Interface edits in a minibinder against an abasic site processing protein

The target, an abasic site processing protein from Cytophagales: MCYYVKAQATMQQLQDRFQADPLETDGYEPQEKVNGFAMPYLPVITQEDPGRIQLFRWGLIPGWAKPDKAPELARMTLNAKSETLYEKPSFKGSVQQRCLVLVSGFYEWRHQGSTKIPYFIHLPDTPLFALGGLYSHWKNEQTGTEIPTFTIITTPANELMEYIHNTKKRMPFVLNPALEKDWIRPDLKRNEMNQFMQPLEQQLMASEVIGA

The starting binder, 67 residues long: FREIRRMMRRLIRLSRRIERTGDHSERNMDEVLDRFGRLHRAVVAAGDAELQSELDDVAREAQELYQ

Computed backbone of the complex, before any changes:
């Protein structure tokens, strides 16, 4: 499960790295540790507009959600499991709305008895990278307000993340940098999506214990 | 804060029961959302960092039903 990310790059650094132009990103501030349960806005690149970096809210709200249920549903949709997202009511309508979530790393905890050991995970050769996600533009039918929302896809853990995330043995879908544009191409079929949604090779990743 | 923690325990038990029985009916899933909403509002009103951390743990448990 991925609920905490590092989003510490400036918008200029994101623009340079991903070769995409910011759109309505004035509210973006770099943060060392972003809590997904606060449903923050993060920089994404979408399938529908791949030349732009936009701010989307973490916590996917499917188009069918009613306004009275949407806030709490969003807190339940921070992640989507690659194995089941095609069948889940919250995600099945968004499988053709893929995005890149632009991060500097992510956090996970190793459990030892009652103790939780925090780890920071990153790609040493790729300081700014993408997590694979899905997005949904949700419209509040009562107010007319539209909220751009996303979820982060998770996969089974690789060996490194099995050690770190020992309770659930899951990791975010970290895209190989060479495959980032291909993930958000409009013509990707389900079996091709499944080939992308694999744990990244642990050799591309590094981890460190951080202070509690 | 006793009442808030009681709400947390009850929600975790409900979530685990739904997962164990496989009964993902609309009624059960709506009940989880309704209870979480009430719990979230109570934790926000309390303004306590420890309760917020505990709420995150409850959300992790409940999210298994939706992922």
């Amino acid at each position: 499960m991925c609920y905490y990310v590092k989003a510490q790059a400036t918008m200029q650094q994101l623009q340079d790295r991903f070769q995409a132009d910011p759109l309505e990103t004035d509210g973006y501030e770099p943060q060392e540790k972003v809590n997904g349960f606060a449903m923050p806005y993060l920089p994404v690149i979408t399938q529908e507009d791949p030349g732009r970096i936009q701010l989307f809210r973490w916590g996917l709200i499917p188009g069918w959600a009613k306004p009275d249920k949407a806030p709490e549903l969003a807190r339940m949709t921070l992640n989507a499991k690659s194995e089941t997202l095609y069948e889940k009511p919250s995600f099945k309508g968004s499988v053709q709305q893929r995005c890149l979530v632009l991060v500097s790393g992510f956090y996970e905890w190793r459990h030892q008895g009652s103790t939780k050991i925090p780890y920071f995970i990153h790609l040493p050769d790729t300081p700014l990278f993408a997590l694979g996600g899905l997005y949904s533009h949700w419209k509040n039918e009562q107010t007319g307000t539209e909220i751009p929302t996303f979820t982060i896809i998770t996969t089974p853990a690789n060996e490194l993340m099995e050690y770190i995330h020992n309770t659930k043995k899951r990791m975010p879908f970290v895209l190989n940098p060479a495959l980032e544009k291909d993930w958000i191409r409009p013509d990707l079929k389900r079996n091709e999506m499944n080939q992308f949604m694999q744990p990244l090779e642990q050799q591309l990743m590094a981890s460190e214990v951080i202070g509690a | 804060f006793r009442e808030i923690r009681r709400m947390m325990r009850r929600l975790i038990r409900l979530s685990r029961r739904i997962e164990r029985t496989g009964d993902h009916s609309e009624r059960n899933m709506d009940e989880v959302l309704d209870r979480f909403g009430r719990l979230h509002r109570a934790v926000v009103a309390a303004g306590d960092a420890e309760l917020q951390s505990e709420l995150d743990d409850v959300a992790r448990e409940a999210q298994e039903l939706y992922q």

The site on the target included a largely hydrophobic surface formed by Tyr3, Phe37, Leu73 and Met76, with Arg75 alongside, and a lysine-rich region containing Lys81, Lys116 and Lys168. The starting binder met it with its second and third helices and its terminal residue. All structures and effects on binding described here were computed with a model, not measured. Each design was made from the incumbent, the best design up to that point, and compared with it.

Design 1, Q63T+E64Q+Y66I, scored far below the starting binder. In the original third helix, Gln63 hydrogen-bonded to target Tyr3 and the Arg75 backbone, Glu64 formed a salt bridge with target Lys81, and Tyr66 rested on target Leu73 and Met76. The model could not place the edited binder reliably, so there were no new contacts to interpret.

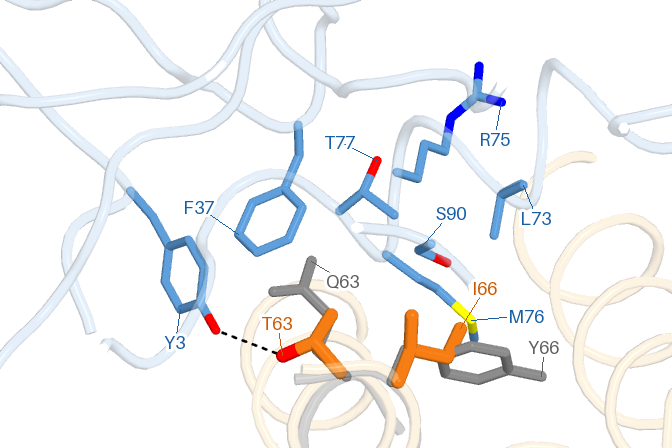
Q63T+Y66I near target Tyr3, Leu73, Arg75 and Met76, with old side chains gray, new ones orange and target residues blue. Throughout, dashed lines are the polar contacts of just the one model drawn; only those that persist from model to model count as bonds in the text.

With R60E, design 2, predicted binding was much stronger. Arg60, in the third helix, had lain against target Tyr3 with its positive charge near Lys116. Glu60 kept the Tyr3 contact, reached target Met1 and Lys168, and hydrogen-bonded to His165. An acid probably suited these lysine-rich surroundings better, despite the nearby target Glu108. This design became the incumbent.

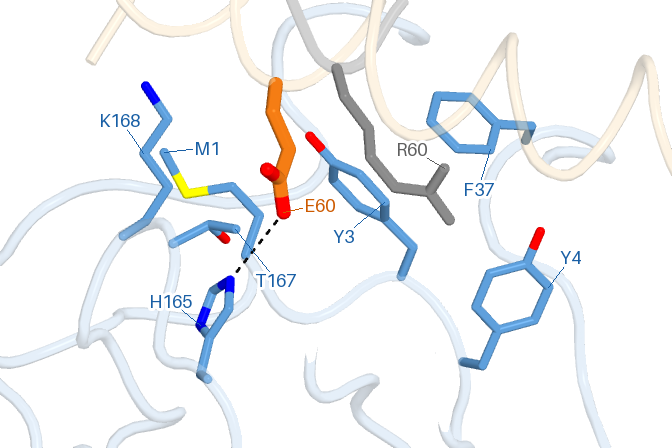
R60E among target Met1, Tyr3, His165 and Lys168.

Design 3, F36W+A59F+E64Y, was computed to be highly unfavorable. Phe59 reached target Arg75 and Met76, which alanine had not, but Trp36 lost contact with target Phe37. Tyr64 gave up the glutamate's salt bridges to target Lys81 and Lys168. Extra aromatic bulk apparently did not repay these losses, though the edits' separate costs were unknown.

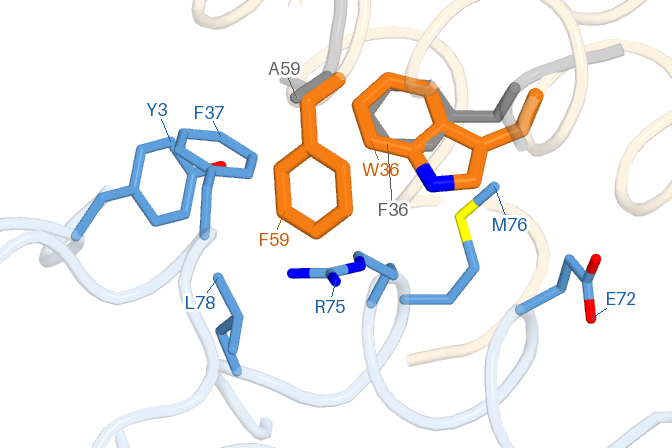
F36W+A59F beside target Tyr3, Phe37, Arg75 and Met76.

F36Y alone, design 4, was expected to hurt considerably. Phe36, in the second helix, had touched target Phe37, Arg75 and Met76. Tyrosine kept only Arg75 and Met76, and binder His40 also parted from Phe37. The added hydroxyl may have shifted how the helix sat in this particular binder.

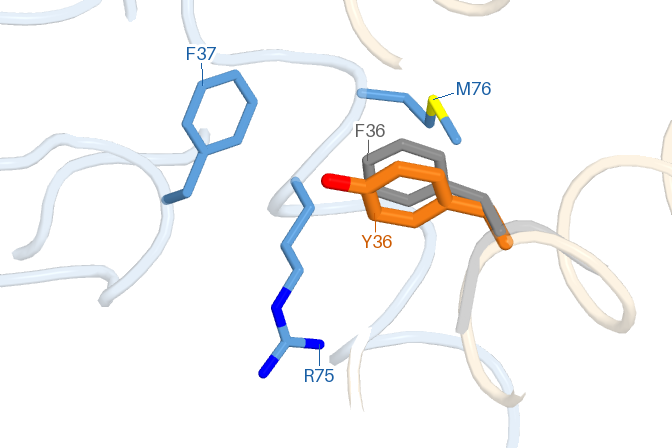
F36Y with target Phe37, Arg75 and Met76.

Design 5, E60M+Y66F+Q67E, was far less likely to bind, by the model. Phe66 preserved the tyrosine's contacts, and Glu67 added backbone hydrogen bonds to target Lys81 and Thr84. Met60, however, lay on target Tyr3 and Phe37 without the glutamate's links to Met1, His165 and Lys168. Binder Phe36 and His40 lost target Phe37, perhaps displaced by the methionine.

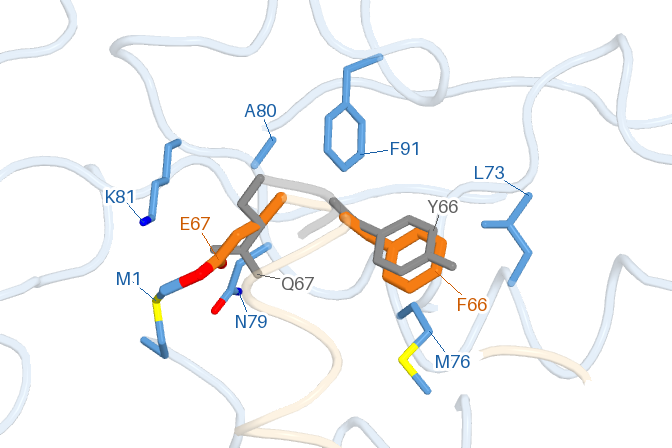
Y66F+Q67E near target Leu73, Met76, Asn79 and Lys81.

Design 6, F36Y+Y66F+Q67E, scored far below the incumbent. The binder's terminus gained a backbone hydrogen bond to target Thr84, while its residues 36 and 40 again lost target Phe37. Because F36Y had been costly alone in the same incumbent, it could have accounted for this result.

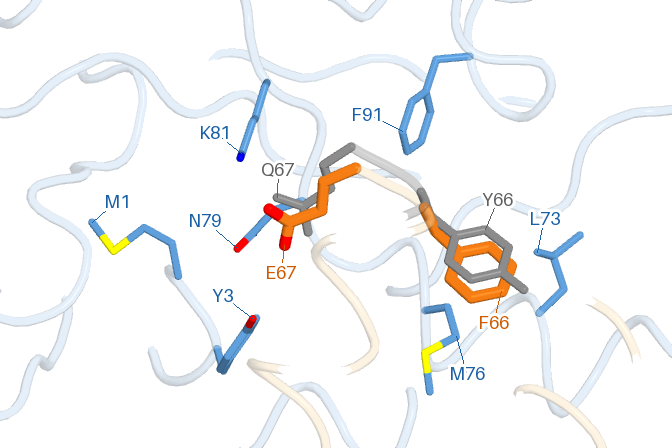
Y66F+Q67E with target Met1, Leu73, Met76 and Asn79.

For design 7, Q63A+Y66F+Q67E, predicted binding was stronger, and all three edits entered the incumbent. Ala63 gave up the glutamine's hydrogen bonds and only grazed target Tyr3 and Met76. Phe66 still covered target Leu73 and Met76, and Glu67 made backbone hydrogen bonds to target Lys81 and Thr84. Better anchoring of the terminus may have outweighed the lost bonds, but no edit was isolated.

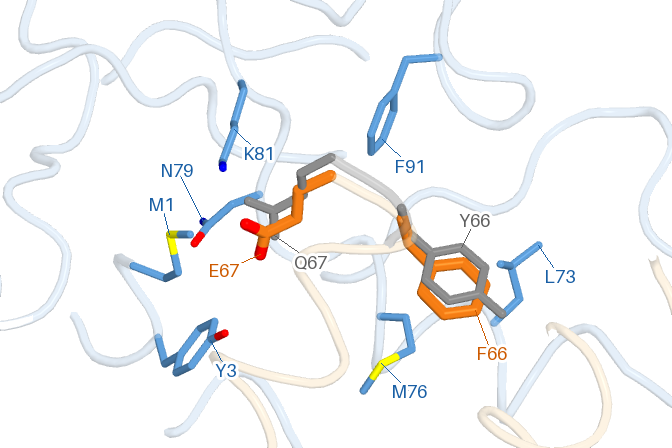
Y66F+Q67E beside target Leu73, Met76, Asn79 and Lys81.

Design 8, D56A+E60K+L65I, was computed to be very unfavorable. Ala56 lacked the aspartate's hydrogen bond to target Tyr4, and Lys60 lost target Met1, His165 and Lys168 while returning a positive charge to that position. Together these changes probably cost more than Ile65 gained from a backbone hydrogen bond to target Lys88.

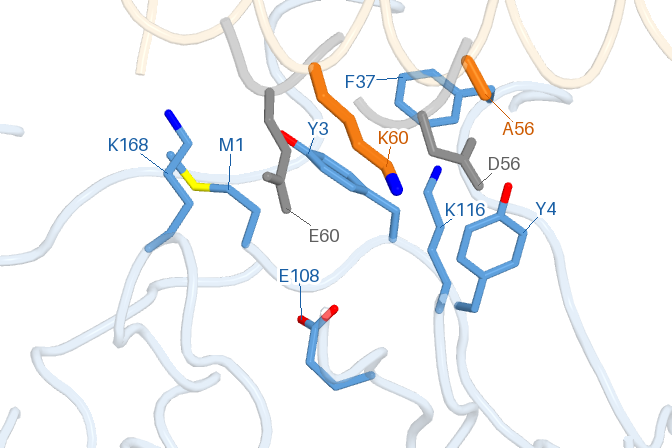
D56A+E60K near target Tyr3, Tyr4, Phe37 and Lys168.

D30Q+L33W+F66V gave design 9 much weaker predicted binding. Binder position 30 had little contact before or after. Trp33 exchanged the leucine's contact with target Glu72 for one with Trp64, and Val66 held target Met76 but no longer reached Leu73. Enlarging one side chain and shrinking another may have spoiled the fit around these hydrophobic residues.

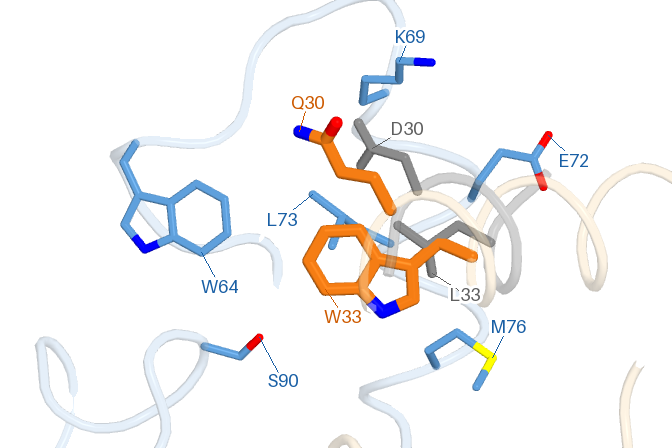
D30Q+L33W with target Trp64, Lys69, Glu72 and Leu73.

Design 10, M8R, scored far below the incumbent. Neither residue at this first-helix position made lasting contact with the target, so the contacts did not explain the drop. One possibility is that a charge in place of methionine disturbed the binder's own packing.

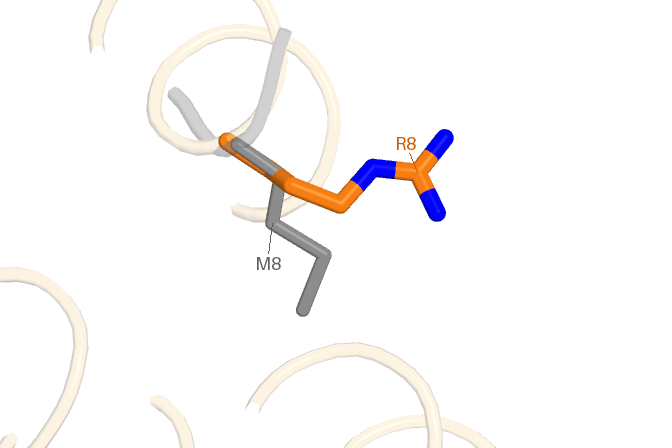
M8R, with no target residue close enough to draw.

Design 11 applied F36Y to the newer incumbent, and predicted binding was about unchanged. Binder residues 36 and 40 again lost target Phe37, but now Tyr36 touched target Glu72, binder Asp56 and Glu60 picked up Phe37, and Asp56 hydrogen-bonded to target Asn35. These gains may have compensated, suggesting that the hydroxyl's cost depended on the surrounding sequence. The edit was not kept.

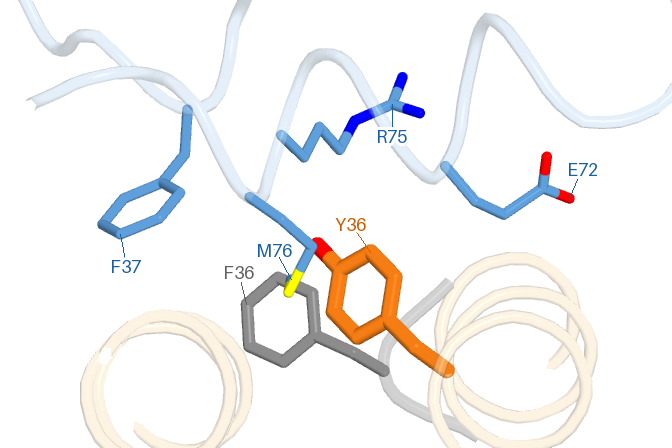
F36Y among target Phe37, Glu72, Arg75 and Met76.

Design 12, D30Y+H40V+E64Y, was expected to hurt greatly. Tyr30 found no stable partner, and Val40 lacked the histidine's hydrogen bond to target Arg75 and its contact with Phe37. Tyr64 lay against target Lys81 and Lys168, but a neutral ring was probably a poor substitute for the glutamate's salt bridges.

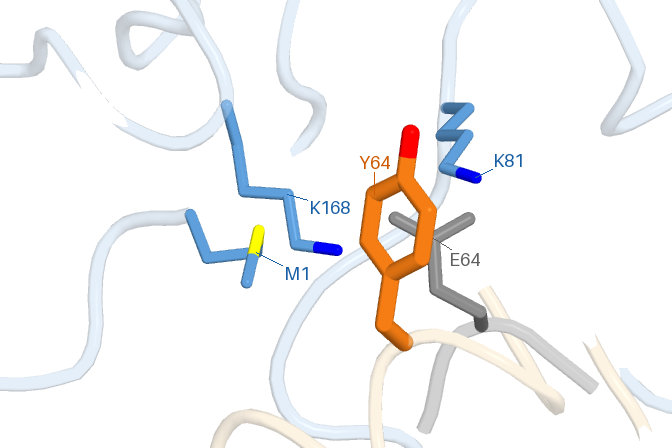
E64Y beside target Met1, Lys81 and Lys168.

With F66S, design 13 was much less likely to bind, by the model. Phenylalanine had spanned target Leu73 and Met76, whereas serine touched only Met76. The neighboring binder Glu67 also lost its backbone hydrogen bond to target Lys81. This single edit suggested that the ring both covered hydrophobic surface and helped position the terminus.

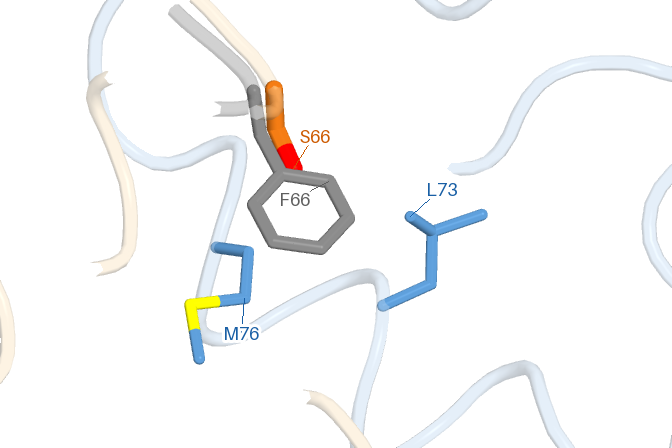
F66S with target Leu73 and Met76.

Design 14, F36I+H40W+E60M, scored about level with the incumbent and was not carried forward. Ile36 touched only target Glu72, and Met60 lost the hydrogen bond to target His165. Trp40 lay across target Phe37 and Arg75, while binder Asp56 gained target Asn35 and Phe37. The larger ring and the new contacts may have offset the losses.

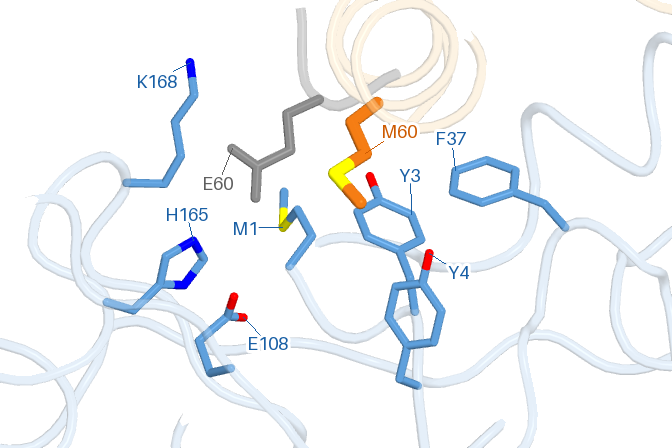
E60M near target Tyr3, Phe37, His165 and Lys168.

Q52T, design 15, was computed to be roughly neutral, and the incumbent stood. Gln52, in the third helix, had hydrogen-bonded to target Tyr4, which the shorter threonine only brushed. That bond seemed dispensable, perhaps because binder Asp56 also engaged Tyr4.

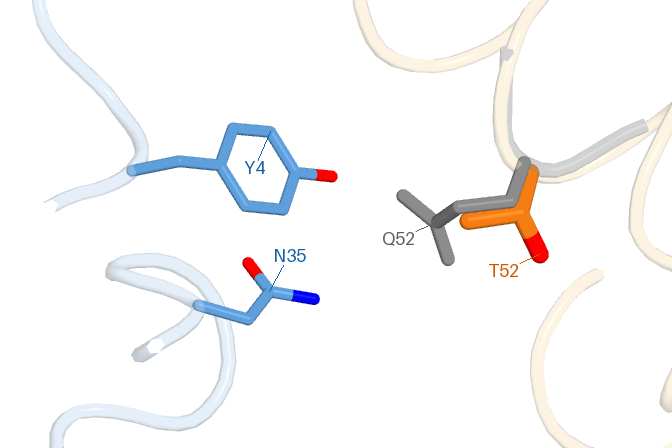
Q52T beside target Tyr4 and Asn35.

In design 16, D57P+E64D+E67I, predicted binding was far weaker. Pro57 removed a salt bridge to target Lys116 and may have distorted the third helix, since proline cannot donate a backbone hydrogen bond. The shorter Asp64 paired with target Lys168 but no longer with Lys81. Ile67 gained target Phe91 while losing the backbone bonds to Lys81 and Thr84.

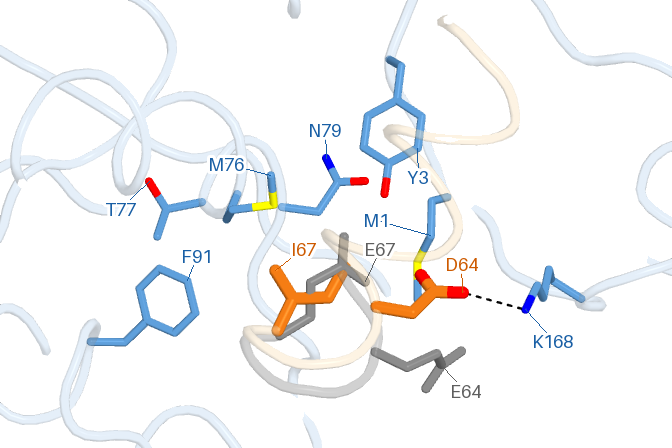
E64D+E67I with target Met1, Asn79, Phe91 and Lys168.

The reversion E60R, design 17, scored below the incumbent. Arginine gained a hydrogen bond to target Tyr4, but lost Met1, His165 and Lys168 and again sat near the positive Lys116. This supported the inference from design 2 that an acid fitted here better than a base.

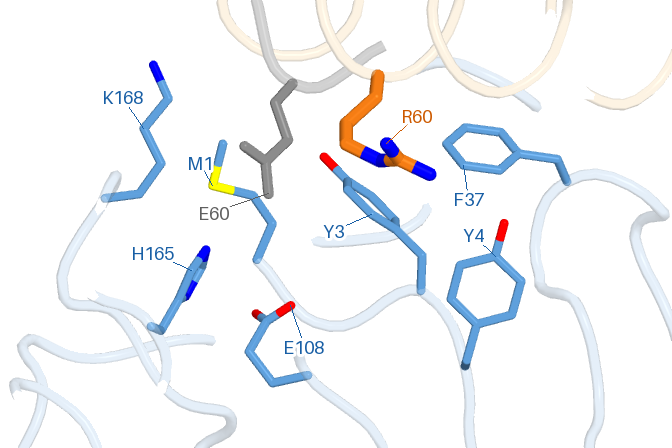
E60R among target Tyr3, Tyr4, His165 and Lys168.

Design 18, E64Q+L65I+F66I, was computed to be strongly unfavorable. Neutral Gln64 lost the salt bridges to target Lys81 and Lys168, Ile65 lost a marginal contact with target Lys88, and Ile66 fell short of target Leu73. Charge pairing and hydrophobic cover were reduced together, so either could have been responsible.

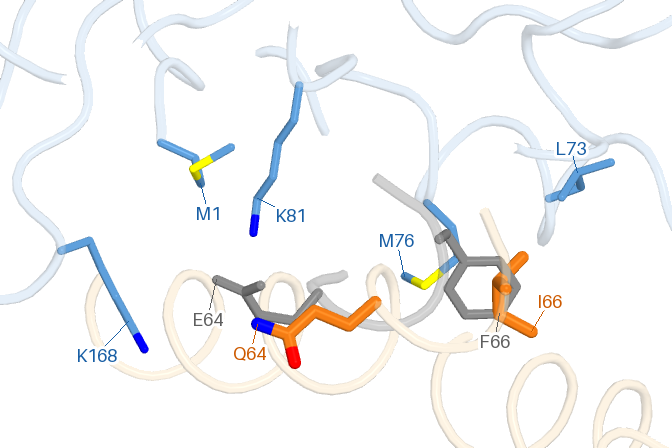
E64Q+F66I near target Leu73, Met76, Lys81 and Lys168.

The best design overall was design 7, carrying R60E+Q63A+Y66F+Q67E. Its interface was modelled with confidence, and its predicted binding was much stronger than that of the starting binder.

Its sequence: FREIRRMMRRLIRLSRRIERTGDHSERNMDEVLDRFGRLHRAVVAAGDAELQSELDDVAEEAAELFE

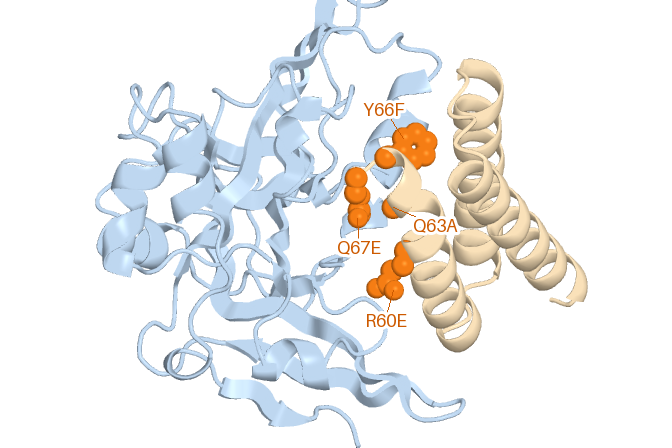
The final complex, with the target pale blue, the binder pale orange and side chains that differ from the start as orange spheres.

The predictions favored an acidic third helix facing the target's lysines, with binder Asp57 paired to Lys116, Glu61 to Lys168, and Glu64 to Lys81 and Lys168. Glutamate at binder position 60 had the clearest support, outscoring arginine in single edits in both directions. The favored hydrophobic contacts came from binder Leu33 and an aromatic ring at 66 over target Leu73 and Met76, and from binder Phe36 and His40 over target Phe37 and Arg75. Binder Asp56 bonded to target Tyr4, and the backbone of binder Glu67 to target Lys81 and Thr84.

The predictions argued against a positive charge at binder position 60, a small polar residue at 66, and arginine at 8. Every design that replaced Glu64 or put a branched aliphatic residue at 66 also scored far lower, though always alongside other edits. Position 52 tolerated threonine, while changes at 36 were tolerated only in some sequences, leaving phenylalanine the safer choice there.